An antibody Fv against a polyketide cyclase family protein

The surface that the binder covered was made of a helix, the loop leading into it, and a neighbouring patch of methionines. It was mostly nonpolar, rich in alanine and glycine, with an arginine at one edge. It belonged to an actinomycete protein of the polyketide cyclase / dehydrase and lipid transport family. All structures and effects on binding described here were computed, and none has been tested experimentally.

The target sequence was: MAHVDVSQEIGANQEDTWKVFSDLNSFEKWLTIHDKWYGEPPTDLTVGSTFTEQATIMGMSNKIDWVVEEFNAPSNMKISGKGLAGAQITFDLSVDPVSDTTSTASIVADFTGQMVVGAIGAAIERASDKECKASLEKLNELVS

The starting Fv was: VH: EVQLVESGGGLVQPGGSLRLSCAASGFTFRYSVMHWVRQAPGKGLEWVGWIFPGNGDTDYADSVKGRFTISADTSKNTAYLQMNSLRAEDTAVYYCARDNGLKFYWGQGTLVTVSS VL: DIQMTQSPSSLSASVGDRVTITCRASQDIDKYLAWYQQKPGKAPKLLIYSASTLQSGVPSRFSGSGSGTDFTLTISSLQPEDFATYYCQQVYGRYWTFGQGTKVEIK

Computed backbone of the complex, before any changes:
Amino acid sequence: MAHVDVSQEIGANQEDTWKVFSDLNSFEKWLTIHDKWYGEPPTDLTVGSTFTEQATIMGMSNKIDWVVEEFNAPSNMKISGKGLAGAQITFDLSVDPVSDTTSTASIVADFTGQMVVGAIGAAIERASDKECKASLEKLNELVS
Amino acid sequence: EVQLVESGGGLVQPGGSLRLSCAASGFTFRYSVMHWVRQAPGKGLEWVGWIFPGNGDTDYADSVKGRFTISADTSKNTAYLQMNSLRAEDTAVYYCARDNGLKFYWGQGTLVTVSS
Amino acid sequence: DIQMTQSPSSLSASVGDRVTITCRASQDIDKYLAWYQQKPGKAPKLLIYSASTLQSGVPSRFSGSGSGTDFTLTISSLQPEDFATYYCQQVYGRYWTFGQGTKVEIK
């Protein structure tokens, strides 16, 4: 099992940060693991919305079929999918208000499956932690 | 099919350095974890560290941190163990092992002797 | 740092005997345990992975059982080629750790 829990202060309020953080078309600008969407991603997200992403972690390219499990604007979106070799993946993207000009953006990610244990699981966790931190830095630069 | 061949072992004085190689074939090297494991004469197995060749990520046993460095060359399908500041207690047969998340394959080992 | 405690450290047995070796983990490792056989001057040979799955080419007299913290390797009828040292290994954590080994000797 690999688990990532990262947060960063963002120089934009909750609503402005959420607009970008939850916009699938913006992922190419800030989410470092994002390669592309297969087809046009939806713009009206609700629980049960689906979309397919090509993402790369540790030089390994994955085609991930995402499903929205939670969508609570402007606070969080939780998505789940499967990666290569049947690994289960969840991402919970959240924004907490701090002030009228600042917020905290967080990414909580979980990876489970037979292959996500031991040394391989540790490598996935460390690489994902690094990518999520870098992505939040880019998000802050984008919205601040 | 999976084949791992260690080389570079030999006699070295305390405080010296030595580089071991593990030539690999029969699997996708970039996406496997490569481990180094050692066995002192008459003793059990001791894990040394691992590398994920795809991104170069590593981890080490406390007994070797700061002295040993694991690296990999994906163009040659080879993992390396650079051993510095060697001590008598580093005397062992050094094995490389391939970890695909399920099964574990071992090379034949190479002997390192640290002695005055 | 998951510690593996293997017992016994050695045993003497005759050809045809049933041999049982145990391994205890210091924490729950689910089924992520391997068993190895090692003969003098040779690399360890994988016998069992995932606690109970027999590696291809390993005789059916070898079996593994257990999950969580307590694991057992059984040799149902010891053969002359089975006199060796046996190790358990956890592969659940980010670092590998091994039991101390069990030497199986001819009686």

Numbering runs sequentially along each chain. Binder residues carry the label VH or VL, and unlabelled residues belong to the target.

In the starting model, VH Val33 lay against Ala119 and Ile120 of the helix, and VH Trp50 against Ala119 and Ala123. VH Asp57 and VH Asp59 formed salt bridges with Arg126, which also hydrogen-bonded to the backbone of VH Thr58. VH Tyr31 met Met60, while VH Phe52 and VH Asn55 met Met58. Along the loop, VH Leu102 rested on Gln114, VL Tyr32 rested on Val117, and VL Tyr92 made a backbone hydrogen bond with Gly118. This design was the first running best.

The first variant combined VH Trp50 to Tyr, VH Asp57 to Thr, VH Asp59 to Asn and VH Asn100 to Phe. Under this variant, interaction with the target was predicted to be strongly disfavoured. No reliable pose emerged, so the new contacts were unknown. The replacements shrank the ring over Ala119 and Ala123, removed the acidic partners of Arg126, and added bulk near Met115 and Ile120. Any of these could have contributed, and the starting design stayed.

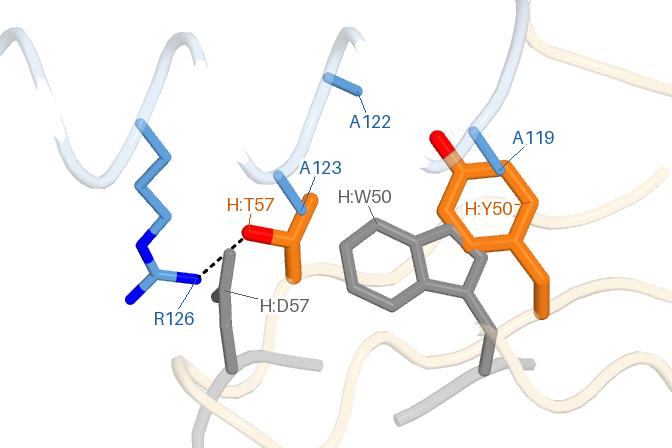
VH Trp50 to Tyr and VH Asp57 to Thr beside Ala119, Ala122, Ala123 and Arg126, with old side chains gray, new ones orange and target residues blue. In every panel, a dashed line is a polar contact in that particular model; some don't hold up in repeat predictions, and the text doesn't count them.

Next came VH Pro53 to Ala, in CDR-H2. Due to this replacement, the modelled interaction was reinforced, and the variant became the running best. Neither residue made steady contact with the target, so the contacts did not explain the gain. Proline restricts the backbone, and alanine may have let the loop carrying VH Phe52 settle differently.

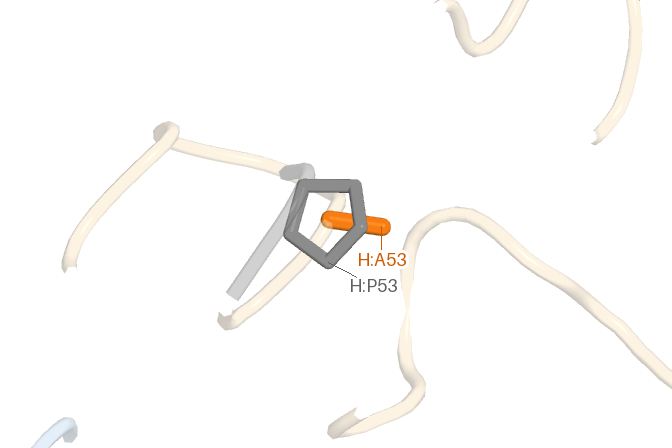
VH Pro53 to Ala, with no target residue near enough to be drawn.

The binder was then altered by VH Tyr31 to Met, VH Phe52 to Trp, VH Gly101 to Arg and VL Arg94 to Leu. Its predicted grip was greatly loosened, and the variant was set aside. It could not be placed with confidence. The original aromatic rings had covered Met60, Met58 and Ala123, and VL Arg94 had lain on Ala122. VH Gly101 had skirted Gln114, Met115, Val117 and Ile120, where an arginine might have lacked room, although no replacement could be blamed individually.

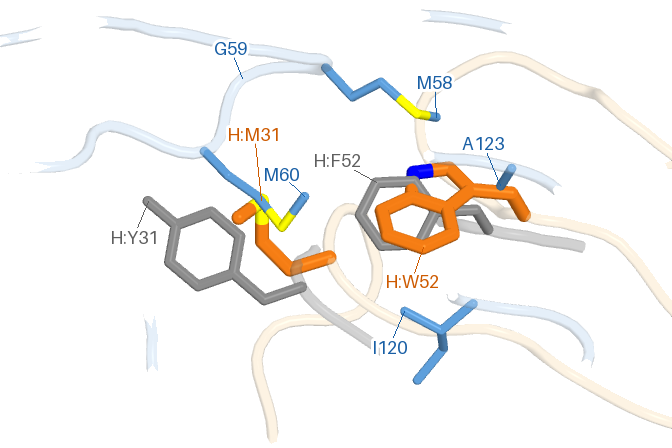
VH Phe52 to Trp and VH Tyr31 to Met, with Met58, Gly59, Met60, Ile120 and Ala123.

Another variant carried VH Asn100 to Asp, VL Val91 to Ala, VL Gly93 to Ser and VL Arg94 to Lys. It was expected to bind more tightly than the running best, and all four replacements were carried forward. VH Asp100 still grazed Met115 and Ile120, and VL Ser93 still grazed Gly118 and Ala119. VL Ala91 kept a faint contact with Gly118 but no longer reached Val117. VL Arg94 had pressed on Ala122, with its positive charge near Arg126, whereas the lysine only brushed Gly118, Ala119 and Ala122. Less repulsion was a possible reason for the gain, but the credit belonged to the group.

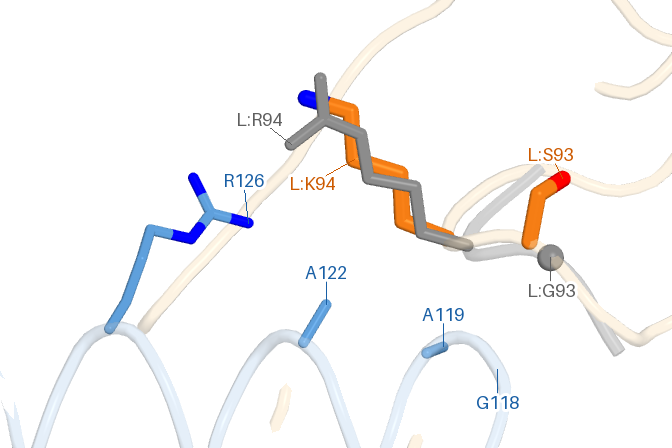
VL Arg94 to Lys and VL Gly93 to Ser, with Gly118, Ala119, Ala122 and Arg126.

The replacement of VH Asp57 to Thr, now made alone, reduced predicted affinity and was not kept. Threonine still lay against Arg126, but being neutral it could not preserve the salt bridge. VH Trp50 picked up a contact with Ala122, which evidently did not make up the difference. The inference was that the charge at this position mattered, beyond simply touching the arginine.

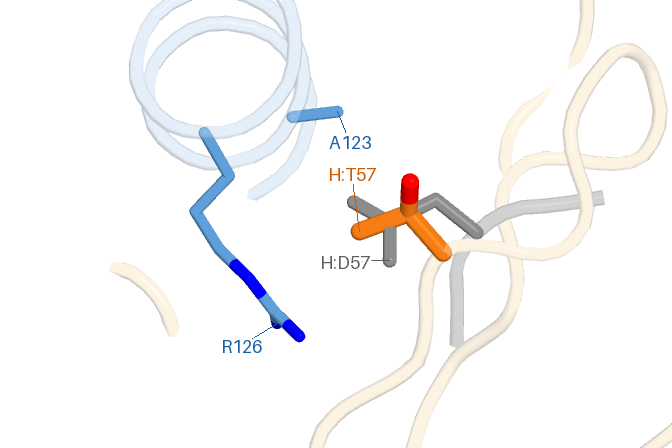
VH Asp57 to Thr, with Ala123 and Arg126.

Under the VH Phe52 to Gln variant, the computed interaction was heavily disfavoured, and the running best stood. The phenyl ring had spanned Met58, Met60 and Ala123, while the glutamine variant had no dependable pose. Methionine side chains fit well against aromatic faces, and a flexible, polar amide was probably a poor cover for this greasy patch.

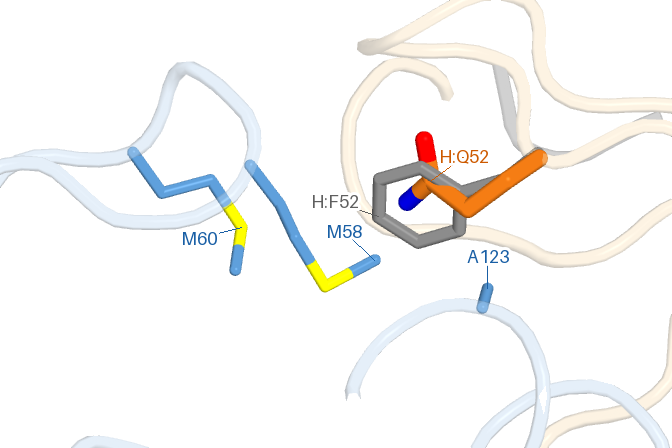
VH Phe52 to Gln, laid onto the earlier design's pose, with Met58, Met60 and Ala123.

Due to the next replacement, VH Trp50 to Asp, the predicted interaction was severely undermined, so the tryptophan stayed. Its indole had stretched across Ala119, Ala123 and Arg126, and with aspartate the binding pose became uncertain. An acid near an arginine might sound attractive, but this one probably left the alanines uncovered and brought a charge into nonpolar surroundings.

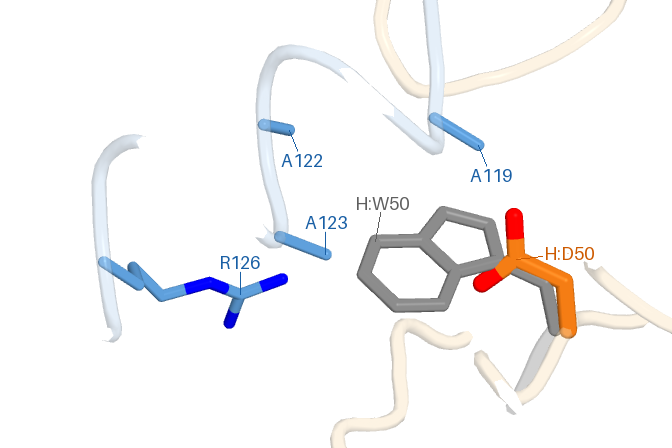
VH Trp50 to Asp, laid onto the earlier design's pose, with Ala119, Ala122, Ala123 and Arg126.

In CDR-L1, the binder was altered by VL Tyr32 to Asp. Its modelled hold on the target was much weakened, and the replacement was dropped. Tyrosine had rested firmly on Val117, which aspartate hardly reached. Elsewhere, VH Trp50 lost its contact with Arg126, and VH Leu102 its contact with Met115. A short, charged side chain seemed a poor neighbour for valine, and its effect appeared to spread across the interface.

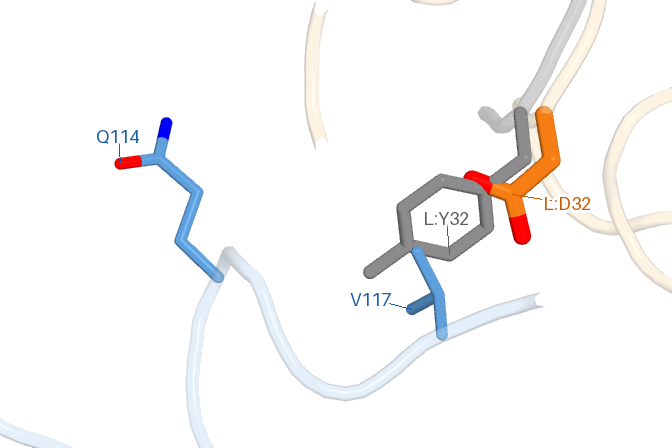
VL Tyr32 to Asp, with Gln114 and Val117.

A further variant joined VH Trp50 to Tyr, VH Asp59 to Pro, VH Asp99 to Arg and VH Gly101 to Ser. It was expected to bind far less tightly than the running best, which remained in place. The model gave no trustworthy arrangement. The indole on the helix and the salt bridge from VH Asp59 to Arg126 were gone, and larger side chains occupied positions that had only skimmed Ile120 and its neighbours. These effects could not be separated.

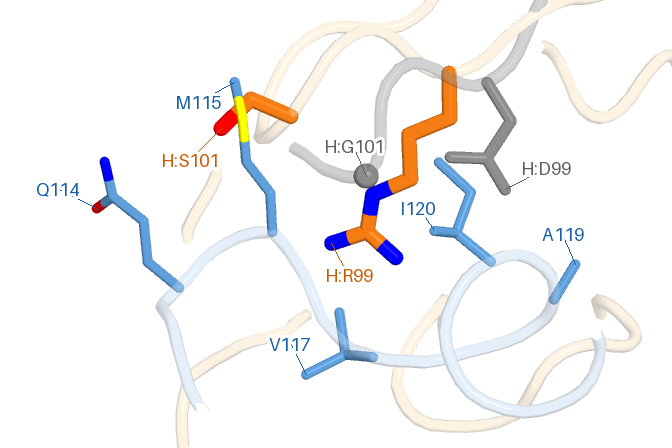
VH Gly101 to Ser and VH Asp99 to Arg, laid onto the earlier design's pose, with Gln114, Met115, Val117, Ala119 and Ile120.

The replacement of VL Tyr32 to Arg was about neutral with respect to predicted affinity, and tyrosine was retained. Arginine lay against Val117 as the ring had, presumably through the hydrocarbon part of its long side chain. Taken with the aspartate variant, this suggested that the position needed enough reach to cover the valine, and could do without a ring. The sign of the charge might also have mattered.

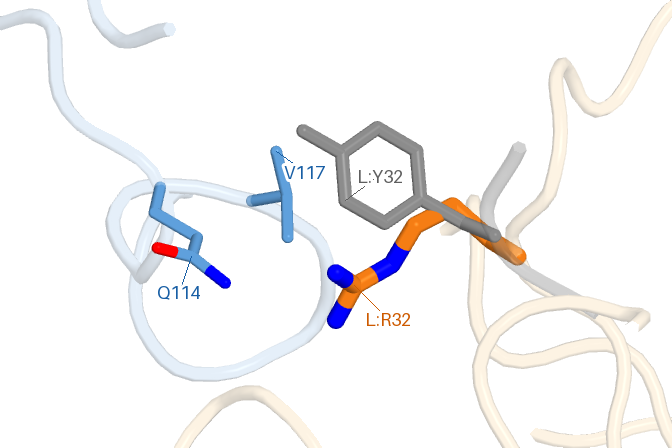
VL Tyr32 to Arg, with Gln114 and Val117.

The next variant brought together VH Asp59 to Gly, VH Asp99 to Met, VH Gly101 to Lys and VL Ser93 to Thr. Under these replacements, binding was predicted to be sharply disfavoured, and none was adopted. There was no convincing pose to inspect. Glycine could not pair with Arg126, and the other replacements enlarged residues that had lightly touched the stretch from Gln114 to Ile120. Lost charge pairing and crowding were both plausible causes.

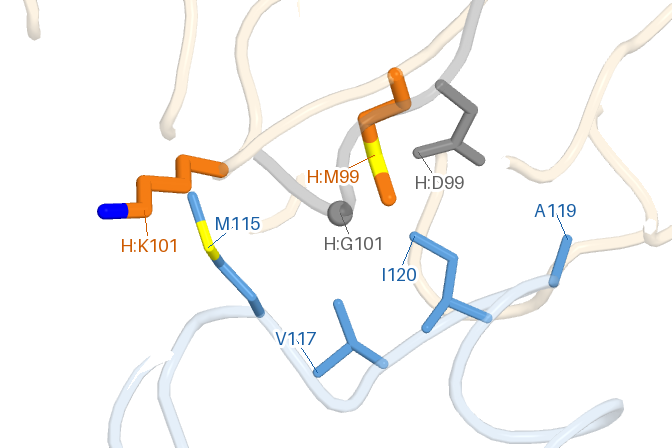
VH Gly101 to Lys and VH Asp99 to Met, laid onto the earlier design's pose, with Met115, Val117, Ala119 and Ile120.

Due to VH Val33 to Tyr, in CDR-H1, the computed interaction was badly undermined, and the running best was unchanged. Valine had sat against Ala119 and Ile120, whereas the tyrosine variant found no well-defined placement. The likely explanation was size, since a long, rigid ring this close to the helix could have held the proteins apart.

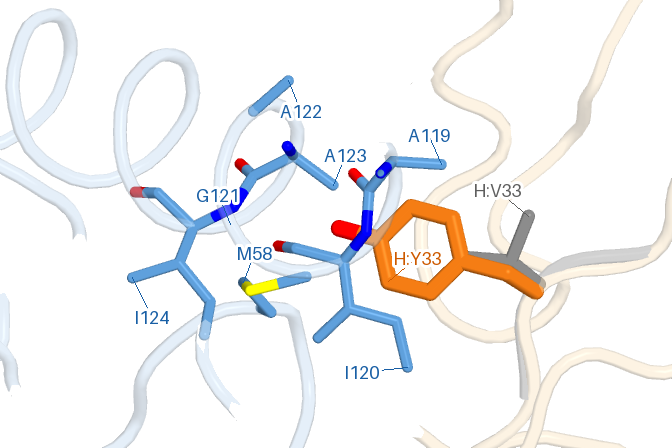
VH Val33 to Tyr, laid onto the earlier design's pose, with Met58 and the residues from Ala119 to Ile124.

The binder was also altered by VH Trp50 to Asn. Its predicted grip was loosened, and the variant was passed over. Asparagine only grazed Ala119, giving up the indole's contacts with Ala123 and Arg126, and the hydrogen bond from Arg126 to the VH Thr58 backbone disappeared. The loss was smaller than with the similarly sized aspartate. That suggested a cost for losing the broad ring, and an additional cost for introducing negative charge.

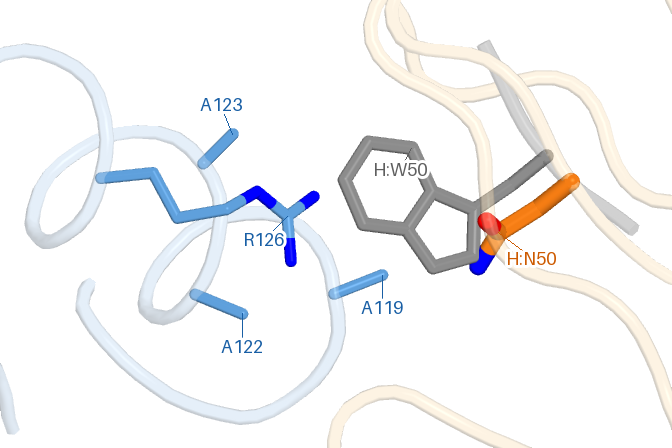
VH Trp50 to Asn, with Ala119, Ala122, Ala123 and Arg126.

The VH Val33 to Ile variant was expected to bind more tightly than the running best, and took its place. Isoleucine met Ala119 and Ile120 just as valine had, although VH Phe52 lost its contact with Ala123. With no new partner to explain the gain, the inference was a snugger fit: the site seemed to have room for an extra carbon, though not for a tyrosine ring.

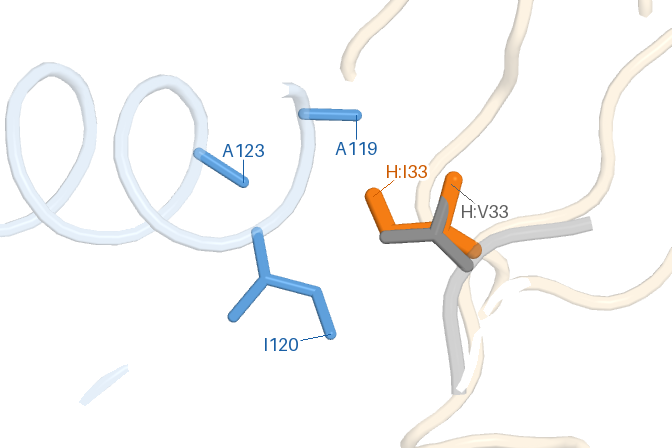
VH Val33 to Ile, with Ala119, Ile120 and Ala123.

That variant was the best overall, with a confidently modelled interface and far better predicted binding than the start. It carried VH Val33 to Ile, VH Pro53 to Ala, VH Asn100 to Asp, VL Val91 to Ala, VL Gly93 to Ser and VL Arg94 to Lys. In its model, VL Tyr32 also hydrogen-bonded to the backbone of Gln114, and VL Lys94 lay near Arg126, so a like-charge encounter remained.

Its sequences were: VH: EVQLVESGGGLVQPGGSLRLSCAASGFTFRYSIMHWVRQAPGKGLEWVGWIFAGNGDTDYADSVKGRFTISADTSKNTAYLQMNSLRAEDTAVYYCARDDGLKFYWGQGTLVTVSS VL: DIQMTQSPSSLSASVGDRVTITCRASQDIDKYLAWYQQKPGKAPKLLIYSASTLQSGVPSRFSGSGSGTDFTLTISSLQPEDFATYYCQQAYSKYWTFGQGTKVEIK

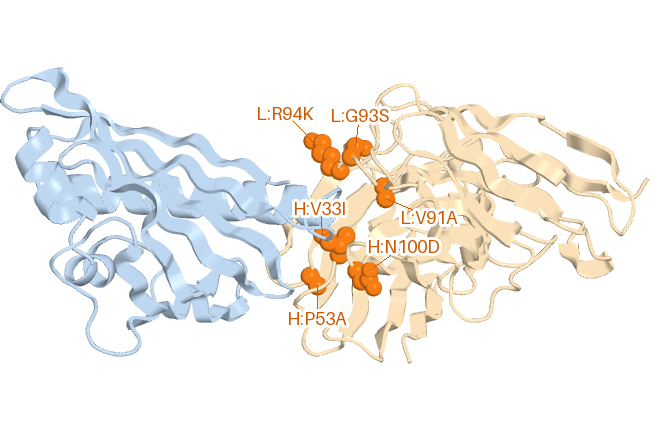
The whole final complex, with the target pale blue, the binder pale orange and the side chains that differ from the start as orange spheres.

For this target, the predictions favoured close nonpolar cover of the helix and methionines, with acids facing the arginine. That meant isoleucine at VH 33 against Ala119 and Ile120, tryptophan at VH 50 across Ala119, Ala123 and Arg126, and phenylalanine at VH 52 on Met58. Aspartate was favoured at VH 57, and probably at VH 59, although that position was never changed alone. Val117 was best served by a long side chain at VL 32, either tyrosine or arginine. Away from the contact surface, alanine was preferred to proline at VH 53.

The predictions argued against short polar residues at VH 50, glutamine at VH 52, aspartate at VL 32 and a bulky ring at VH 33. Enlarging VH 99 or VH 101 also looked risky, though that evidence came only from combined replacements.